An antibody Fv against UDP-glucose 4-epimerase from Burkholderia

Target sequence: MTISGELNEADWTVAIETVGVATGGYRCRVHVTVRSPDCRCEHVFPHHRVFATEREAALEGLRSGMTWVEMKKSDTFTY

Starting antibody sequences: VH: QVQLVESGGGVVQPGGSLRLSCAASGFTFSNNDMHWVRQVPGKGLEWVAIIFSYYSFAYYADSVQGRFTISRDNSKKTLFLRMNSLRAEDTAVYYCAKDGDDTPDFDYWGQGTLVTVSS VL: DIQMTQSPSTLSASVGDRVTITCRASQGISDYLAWYQQKPGKAPKLLIYKASTLQSGVPSRFSGSGSGTEFTLTITSLQPEDFATYYCQQDKSTPTFGQGTKVEIK

A model of the two together, with the target as the first chain:
């Protein structure tokens, strides 16, 4: 069982997929893209936690994706 | 007093479009996740969509994905549902519902607006 | 999706009766279950959330119990205003509702 959602802005996109796990919780996969003159940065990552509800997994996946976008736009970390 | 009032329902042909509105009052609209839930006359309830208060993030039931768009205007305390490519099976009373803050349940509902899709 | 099955579909009862409605989930939902009451021509009204917590303003004759896959709604002394249709709904995943239980006057 999955839900999918997407938040699409001019210079970034965050898309969330949720998936149920055998233990009865939910994980998510986070798809992020940042589009700037200096970066066409794409990243796909799982959220490390299992959440009790699908809605929680989606919301926390979105929060994680937004954090990645903010860090990338700010160049607050070095690769 | 929490109040939710839907409008915009009506009769439309298959393939047509409608935009539903839900006027909210009596709570801090911008802090609450909001839903659309529908009920086919004589049948049960079906959840349609949620829009989160967090960045207006939205997701949909599989049956409406790609055809319906949920949105909100926090300054006007109004929730919307834009319905495109309507089908006969979309005929229902559409309710606007407020999410509970601590649990995902529908603690307040509007009185509903009827959408009829007839060929 | 998680399917919710209610029983009975229809129940005839008299004022003062104890009424029990059962809801069964197709997979475990912990206590992520709510009960709603709906009268003809009206929107559903939340009665119970988290399986057993009474919503504010709901009479204490209503109670909920259960966890996992099996849940009950009980009305300990049925009143005239309680003749309605009752729905369960899970919110562990994409929300889904039971098909409803109509409580009718005998």
């Amino acid at each position: 069982m999955t839900i999918s959602g997407e938040l699409n802005e001019a210079d970034w996109t965050v898309a969330i997929e949720t998936v149920g796990v055998a233990t009865g919780g939910y994980r998510c996969r986070v798809h992020v893209t940042v589009r700037s003159p200096d970066c066409r940065c794409e990243h796909v990552f799982p959220h490390h936690r299992v959440f009790a509800t699908e809605r929680e997994a989606a919301l926390e996946g979105l929060r994680s994706g937004m954090t990645w976008v903010e860090m990338k736009k700010s160049d607050t970390f070095t690769y | 007093q929490v109040q939710l009032v839907e409008s915009g329902g009506g009769v439309v042909q298959p393939g047509g479009s409608l935009r539903l509105s839900c006027a909210a009052s009596g709570f801090t609209f911008s802090n609450n996740d909001m839903h659309w839930v529908r009920q086919v006359p004589g049948k049960g309830l079906e959840w349609v969509a949620i829009i989160f208060s967090y960045y207006s993030f939205a997701y949909y039931a599989d049956s409406v994905q790609g055809r319906f768009t949920i949105s909100r205007d926090n300054s006007k305390k109004t929730l919307f549902l834009r319905m495109n490519s309507l089908r006969a099976e979309d005929t229902a009373v559409y309710y606007c519902a407020k999410d509970g803050d601590d649990t995902p349940d529908f603690d307040y509902w509007g009185q509903g607006t009827l959408v009829t899709v007839s060929s | 999706d998680i399917q919710m099955t209610q029983s009975p579909s229809t129940l005839s009862a008299s004022v003062g009766d104890r009424v029990t409605i059962t809801c069964r989930a197709s997979q475990g939902i912990s206590d992520y279950l709510a009960w709603y009451q709906q009268k003809p021509g009206k929107a559903p009204k939340l009665l119970i959330y988290k399986a057993s917590t009474l919503q504010s303003g709901v009479p204490s004759r209503f109670s909920g119990s259960g966890s996992g896959t099996e849940f009950t709604l009980t009305i300990t002394s049925l009143q005239p205003e309680d003749f309605a249709t009752y729905y369960c709904q899970q919110d562990k995943s994409t929300p889904t509702f039971g098909q409803g239980t109509k409580v009718e006057i005998k």

The site on the target combines a helical face, running from Glu54 to Met66 and including Arg55, with strand residues such as Leu7 and Ile16 and loop residues such as Ala52 and Thr53. Antibody residues are numbered sequentially along each chain. Every structure described here, and every gain, loss or lack of change in binding, is a computed estimate and not a measurement. Each trial alters the parent sequence, the best design so far.

Should heavy-chain Tyr54Asp be made, recognition of the target is predicted to deteriorate sharply. The tyrosine, in CDR-H2, lies against target Leu59, Leu62 and Arg63, whereas the variant has no reliable binding pose. Aspartate might seem a partner for the arginine, but it probably cannot replace a ring that covers the leucines.

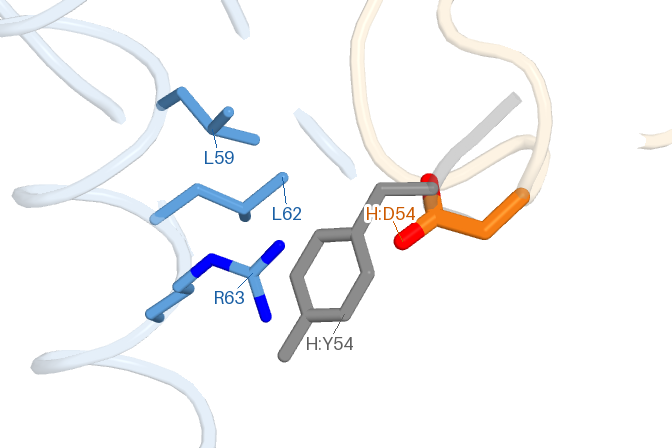
Heavy-chain Tyr54Asp on the parent pose, with the old side chain gray, the new one orange and target Leu59, Leu62 and Arg63 blue. Here and below, any dashes link polar atoms that lie close in one sampled model; a bond that most other predictions lack is treated as absent in the text.

Heavy-chain Asp99His renders the binder far less potent in the prediction. This CDR-H3 aspartate forms a salt bridge with target Arg55, and with histidine no dependable complex emerges. A bulkier, mostly neutral ring is presumably a poor counterpart to the arginine's positive charge.

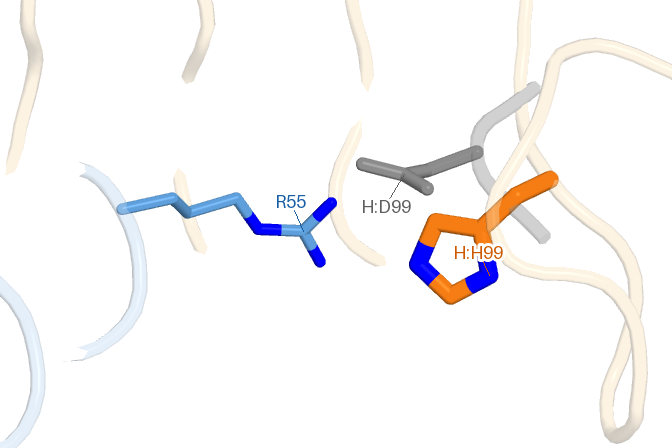
Heavy-chain Asp99His on the parent pose, beside target Arg55.

With the parent sequence as the baseline, heavy-chain Tyr54Asn and Tyr59Thr together greatly lower predicted affinity. Small polar groups replace the rings that meet the target helix and target Ile3, respectively, and the pose becomes uncertain. Lost nonpolar surface is a likely cause, though the blame cannot be apportioned.

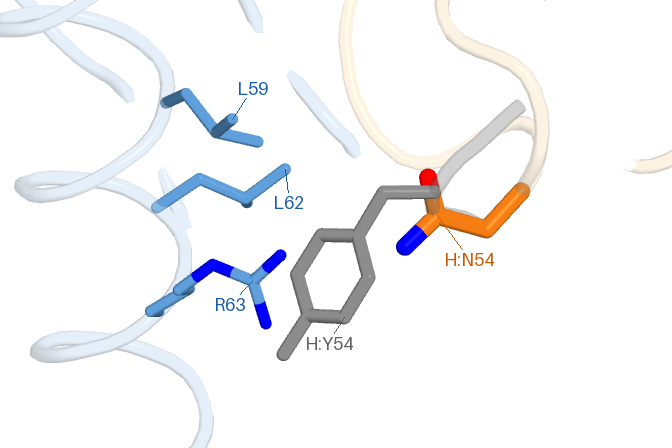
Heavy-chain Tyr54Asn on the parent pose, with target Leu59, Leu62 and Arg63.

Taken on its own, heavy-chain Phe57Thr appears in the model to disfavor binding strongly. The CDR-H2 phenylalanine spans target Gly5, Glu6, Leu7, Ile16 and Leu62, bridging strands and helix. Threonine is probably too short and polar to do so, and the variant finds no convincing placement.

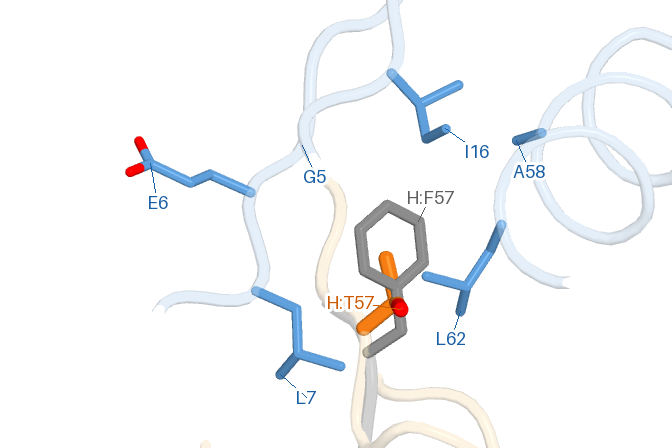
Heavy-chain Phe57Thr on the parent pose, among target Gly5, Glu6, Leu7, Ile16, Ala58 and Leu62.

For this binder, heavy-chain Tyr55Trp is predicted to help binding greatly. The CDR-H2 tyrosine rests on target Leu7 and Met66; tryptophan keeps these contacts and also reaches target Trp12. Its larger ring plausibly buries more of this hydrophobic patch. The substitution enters the parent sequence.

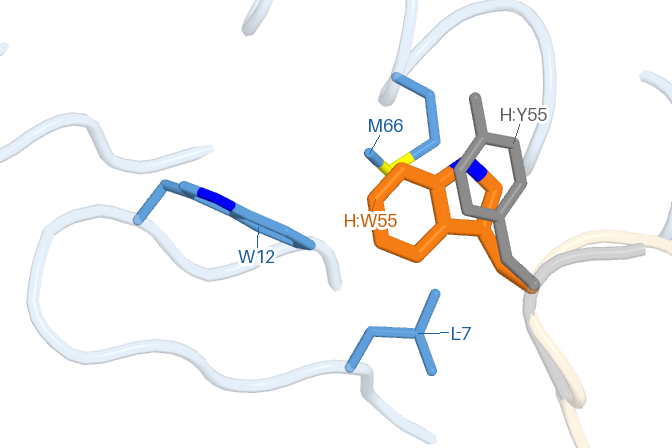
Heavy-chain Tyr55Trp with target Leu7, Trp12 and Met66.

Should heavy-chain Tyr54Lys and Phe57Leu be combined, modelled recognition deteriorates severely. Tyr54, which now also touches target Met66, and Phe57 both give up their rings, and no pose can be trusted. Lysine may also be unwelcome near target Arg63, but this trial cannot separate the substitutions.

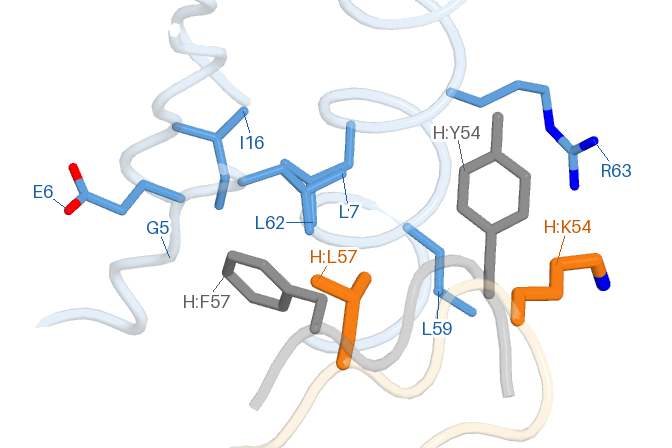
Heavy-chain Tyr54Lys and Phe57Leu with target Gly5, Glu6, Leu7, Ile16, Leu59, Leu62 and Arg63.

Heavy-chain Phe52Trp leaves the binder much less potent by computation. The CDR-H2 phenylalanine sits against target Arg55 and Leu59, while the tryptophan variant has no well-defined complex. The enlargement that suits heavy-chain position 55 probably finds too little room here.

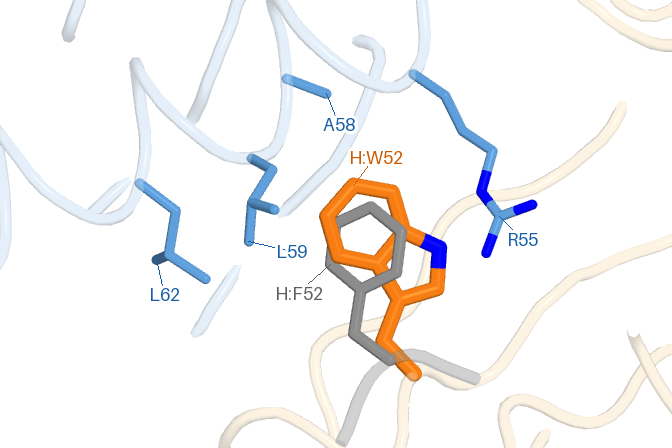
Heavy-chain Phe52Trp with target Arg55, Ala58, Leu59 and Leu62.

Relative to the parent sequence, heavy-chain Pro104Ser raises predicted affinity. The CDR-H3 proline only grazes target Arg55, but serine forms a hydrogen bond to it. This added polar partner may account for the gain, which comes despite light-chain Ser93 losing its packing against target Glu54. The serine is carried forward.

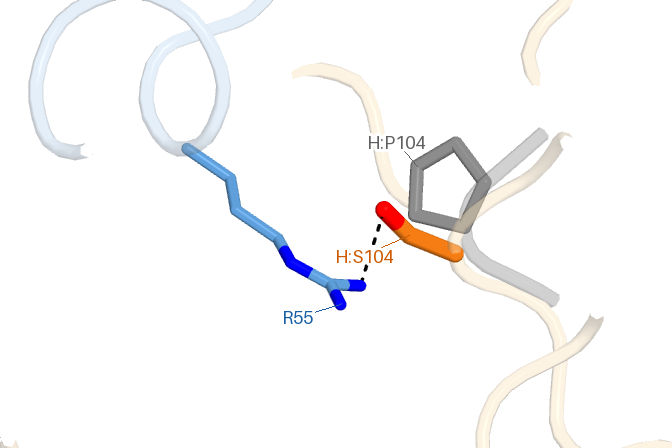
Heavy-chain Pro104Ser beside target Arg55.

Taken on its own, heavy-chain Phe57Leu appears to disfavor computed binding heavily. Leucine still touches target Leu7 and Leu62 but gives up Gly5, Glu6 and Ile16, and heavy-chain Asp62 loses contact with target Met1. Considered alongside the threonine variant, this suggests that the position needs the breadth of a flat ring as well as hydrophobicity.

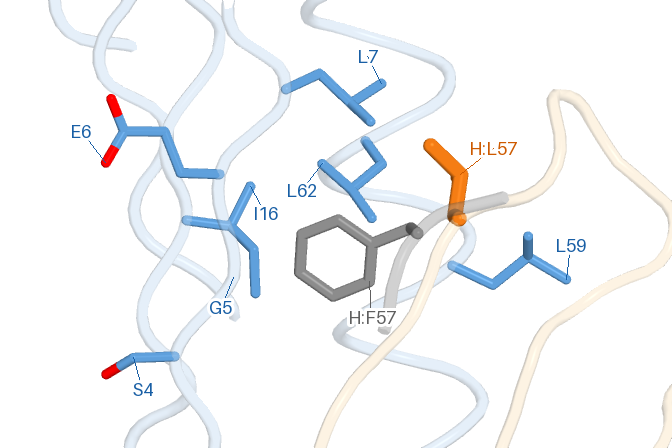
Heavy-chain Phe57Leu with target Ser4, Gly5, Glu6, Leu7, Ile16, Leu59 and Leu62.

In this binder, heavy-chain Asp99Gly is expected to hinder binding severely. It removes the carboxylate that pairs with target Arg55, and the model cannot settle on a pose. Since both tiny glycine and bulky histidine fare badly, the missing charge is a likelier explanation than crowding.

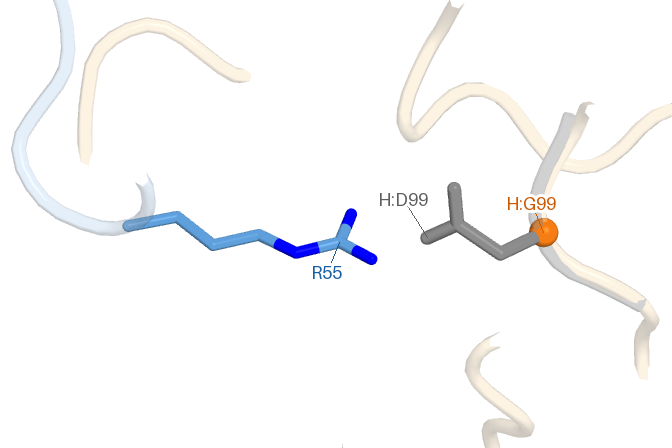
Heavy-chain Asp99Gly on the parent pose, beside target Arg55.

Should light-chain Asp91Asn be made, predicted recognition falls steeply. Aspartate and asparagine alike make only marginal contact with target Thr53 from this CDR-L3 position, so the contacts do not explain the result. The charge may matter indirectly.

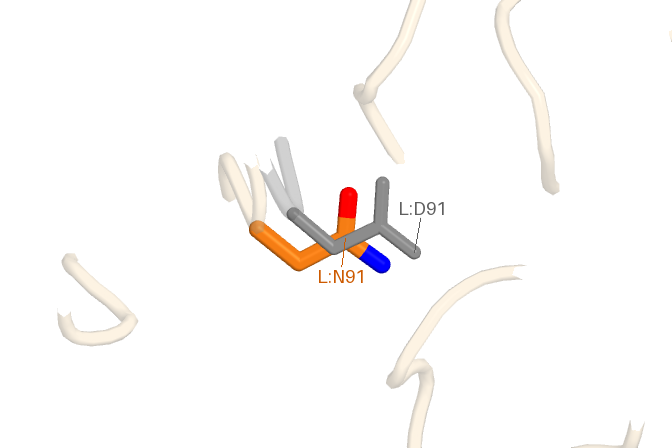
Light-chain Asp91Asn, with no target residue close enough to be drawn.

Light-chain Tyr32Ser renders the binder about as potent as before, according to the model. The CDR-L1 tyrosine lies on target Ala52 and Thr53, whereas serine merely brushes Thr53. Meanwhile heavy-chain Thr103 gains a hydrogen bond, involving backbone, with target Arg55. Either this compensates or the ring contributes little. The parent sequence keeps its tyrosine.

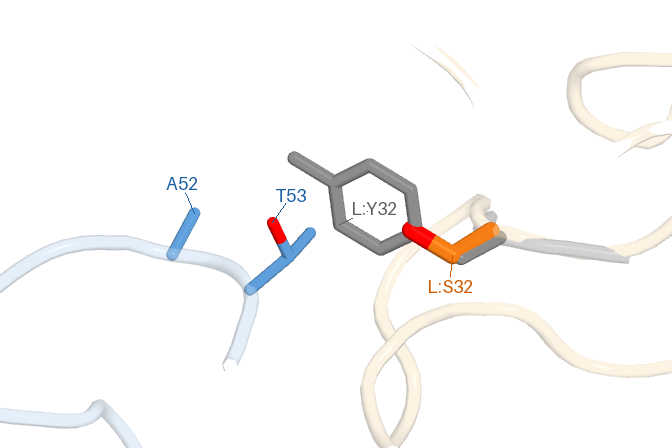
Light-chain Tyr32Ser with target Ala52 and Thr53.

Against the parent baseline, heavy-chain Asn32Tyr and Ile50Thr together raise computed affinity. Position 32, in CDR-H1, has no lasting target contact before or after, and threonine in CDR-H2 gives up the isoleucine's contact with target Arg55. Heavy-chain Phe52 trades target Arg55 for Ala58, and light-chain Asp1 gains a hydrogen bond to the backbone of target Met1. A subtle resettling of the interface may be responsible, but neither substitution can be credited alone. Both join the parent sequence.

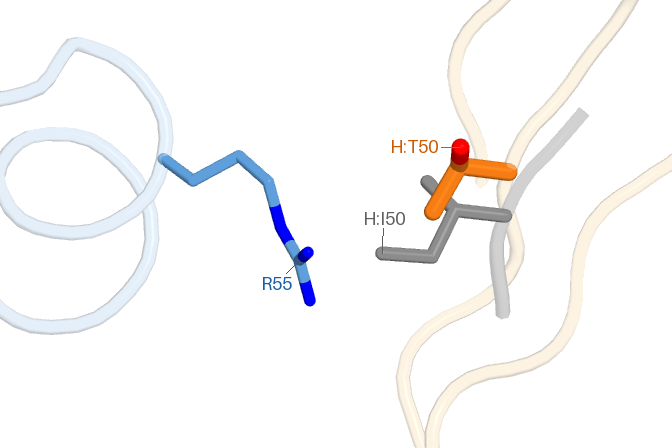
Heavy-chain Ile50Thr beside target Arg55.

By itself, light-chain Tyr32Trp appears to disfavor binding strongly in the prediction. The pose shifts, and the new ring meets target His47 and Arg49 instead of Ala52 and Thr53. Heavy-chain Phe52 loses target Leu62, heavy-chain Phe57 loses target Glu6, and the light-chain bond to target Met1 disappears. Because serine is tolerated here, excess bulk is the probable cause.

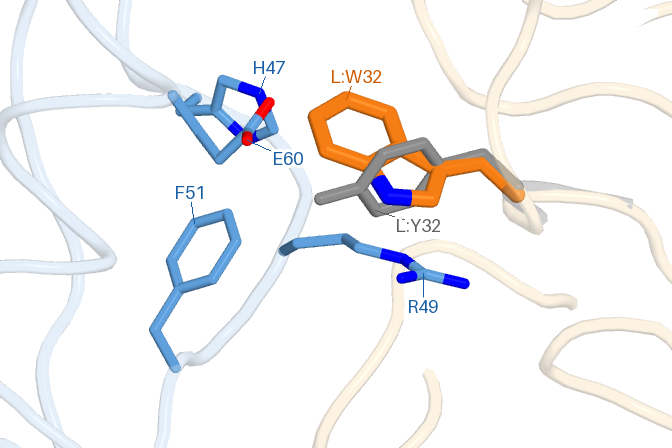
Light-chain Tyr32Trp, with the parent binder laid onto the new pose, near target His47, Arg49, Phe51 and Glu60.

For this binder, light-chain Lys92Trp with Ser93Lys is predicted to hinder binding greatly. In CDR-L3, Lys92 donates hydrogen bonds to the backbone of target Gly24 and Ala52, rests on Tyr26, and pairs backbone to backbone with Glu54. Ser93 only skims target Tyr26 and Glu54. The variant has no credible pose, perhaps because tryptophan cannot reproduce the lysine's bonds, although the new lysine at position 93 may contribute.

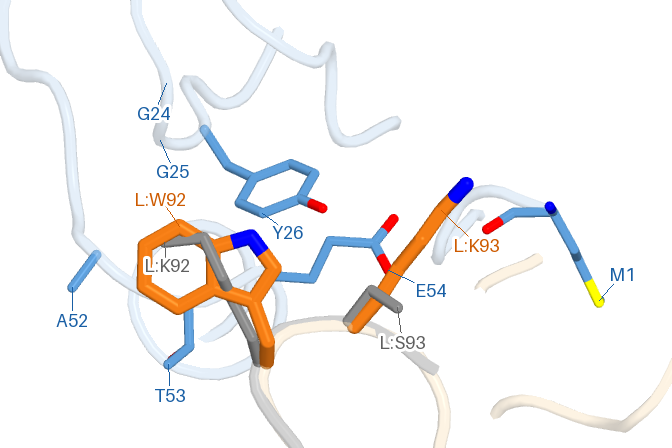
Light-chain Lys92Trp and Ser93Lys with target Met1, Gly24, Gly25, Tyr26, Ala52, Thr53 and Glu54.

Should light-chain Ser93Ala be made, predicted recognition continues essentially unaltered. Alanine, like serine, lies at the fringe of target Tyr26 and Glu54, so the hydroxyl seems dispensable. The substitution is not retained.

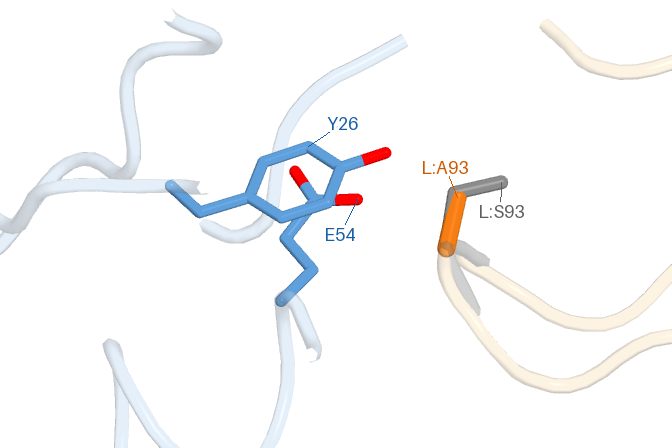
Light-chain Ser93Ala with target Tyr26 and Glu54.

The best design overall carries heavy-chain Asn32Tyr, Ile50Thr, Tyr55Trp and Pro104Ser. It is predicted to bind far better than the starting antibody, and its interface is modelled with confidence.

Final antibody sequences: VH: QVQLVESGGGVVQPGGSLRLSCAASGFTFSNYDMHWVRQVPGKGLEWVATIFSYWSFAYYADSVQGRFTISRDNSKKTLFLRMNSLRAEDTAVYYCAKDGDDTSDFDYWGQGTLVTVSS VL: DIQMTQSPSTLSASVGDRVTITCRASQGISDYLAWYQQKPGKAPKLLIYKASTLQSGVPSRFSGSGSGTEFTLTITSLQPEDFATYYCQQDKSTPTFGQGTKVEIK

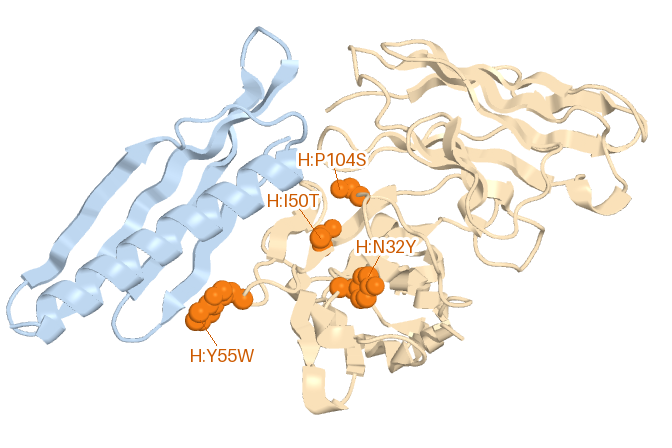
The final complex, with the target pale blue, the binder pale orange and the side chains that differ from the start as orange spheres.

The predictions favor a cluster of CDR-H2 aromatics over the target's hydrophobic helix and strand surface, each sized to its place. Heavy-chain Phe52 fits against target Ala58, Leu59 and Leu62, Tyr54 covers the helix from Leu59 to Met66, Trp55 reaches Leu7 and Trp12, and Phe57 joins strands to helix. Small polar residues at heavy-chain positions 54 and 57, leucine at 57 and tryptophan at 52 are best avoided.

Target Arg55 calls for acidic and polar partners. Heavy-chain Asp99 and the untested Asp33 form salt bridges with it, and serine is preferred to proline at heavy-chain position 104, although its hydrogen bond is not evident in the final model.

On the light chain, the predictions favor keeping Asp91, for reasons the contacts leave open, and Lys92, which bonds to the target backbone but is tested only in a pair. Light-chain position 93 accepts serine or alanine, while position 32 accepts tyrosine or serine and should be kept free of tryptophan.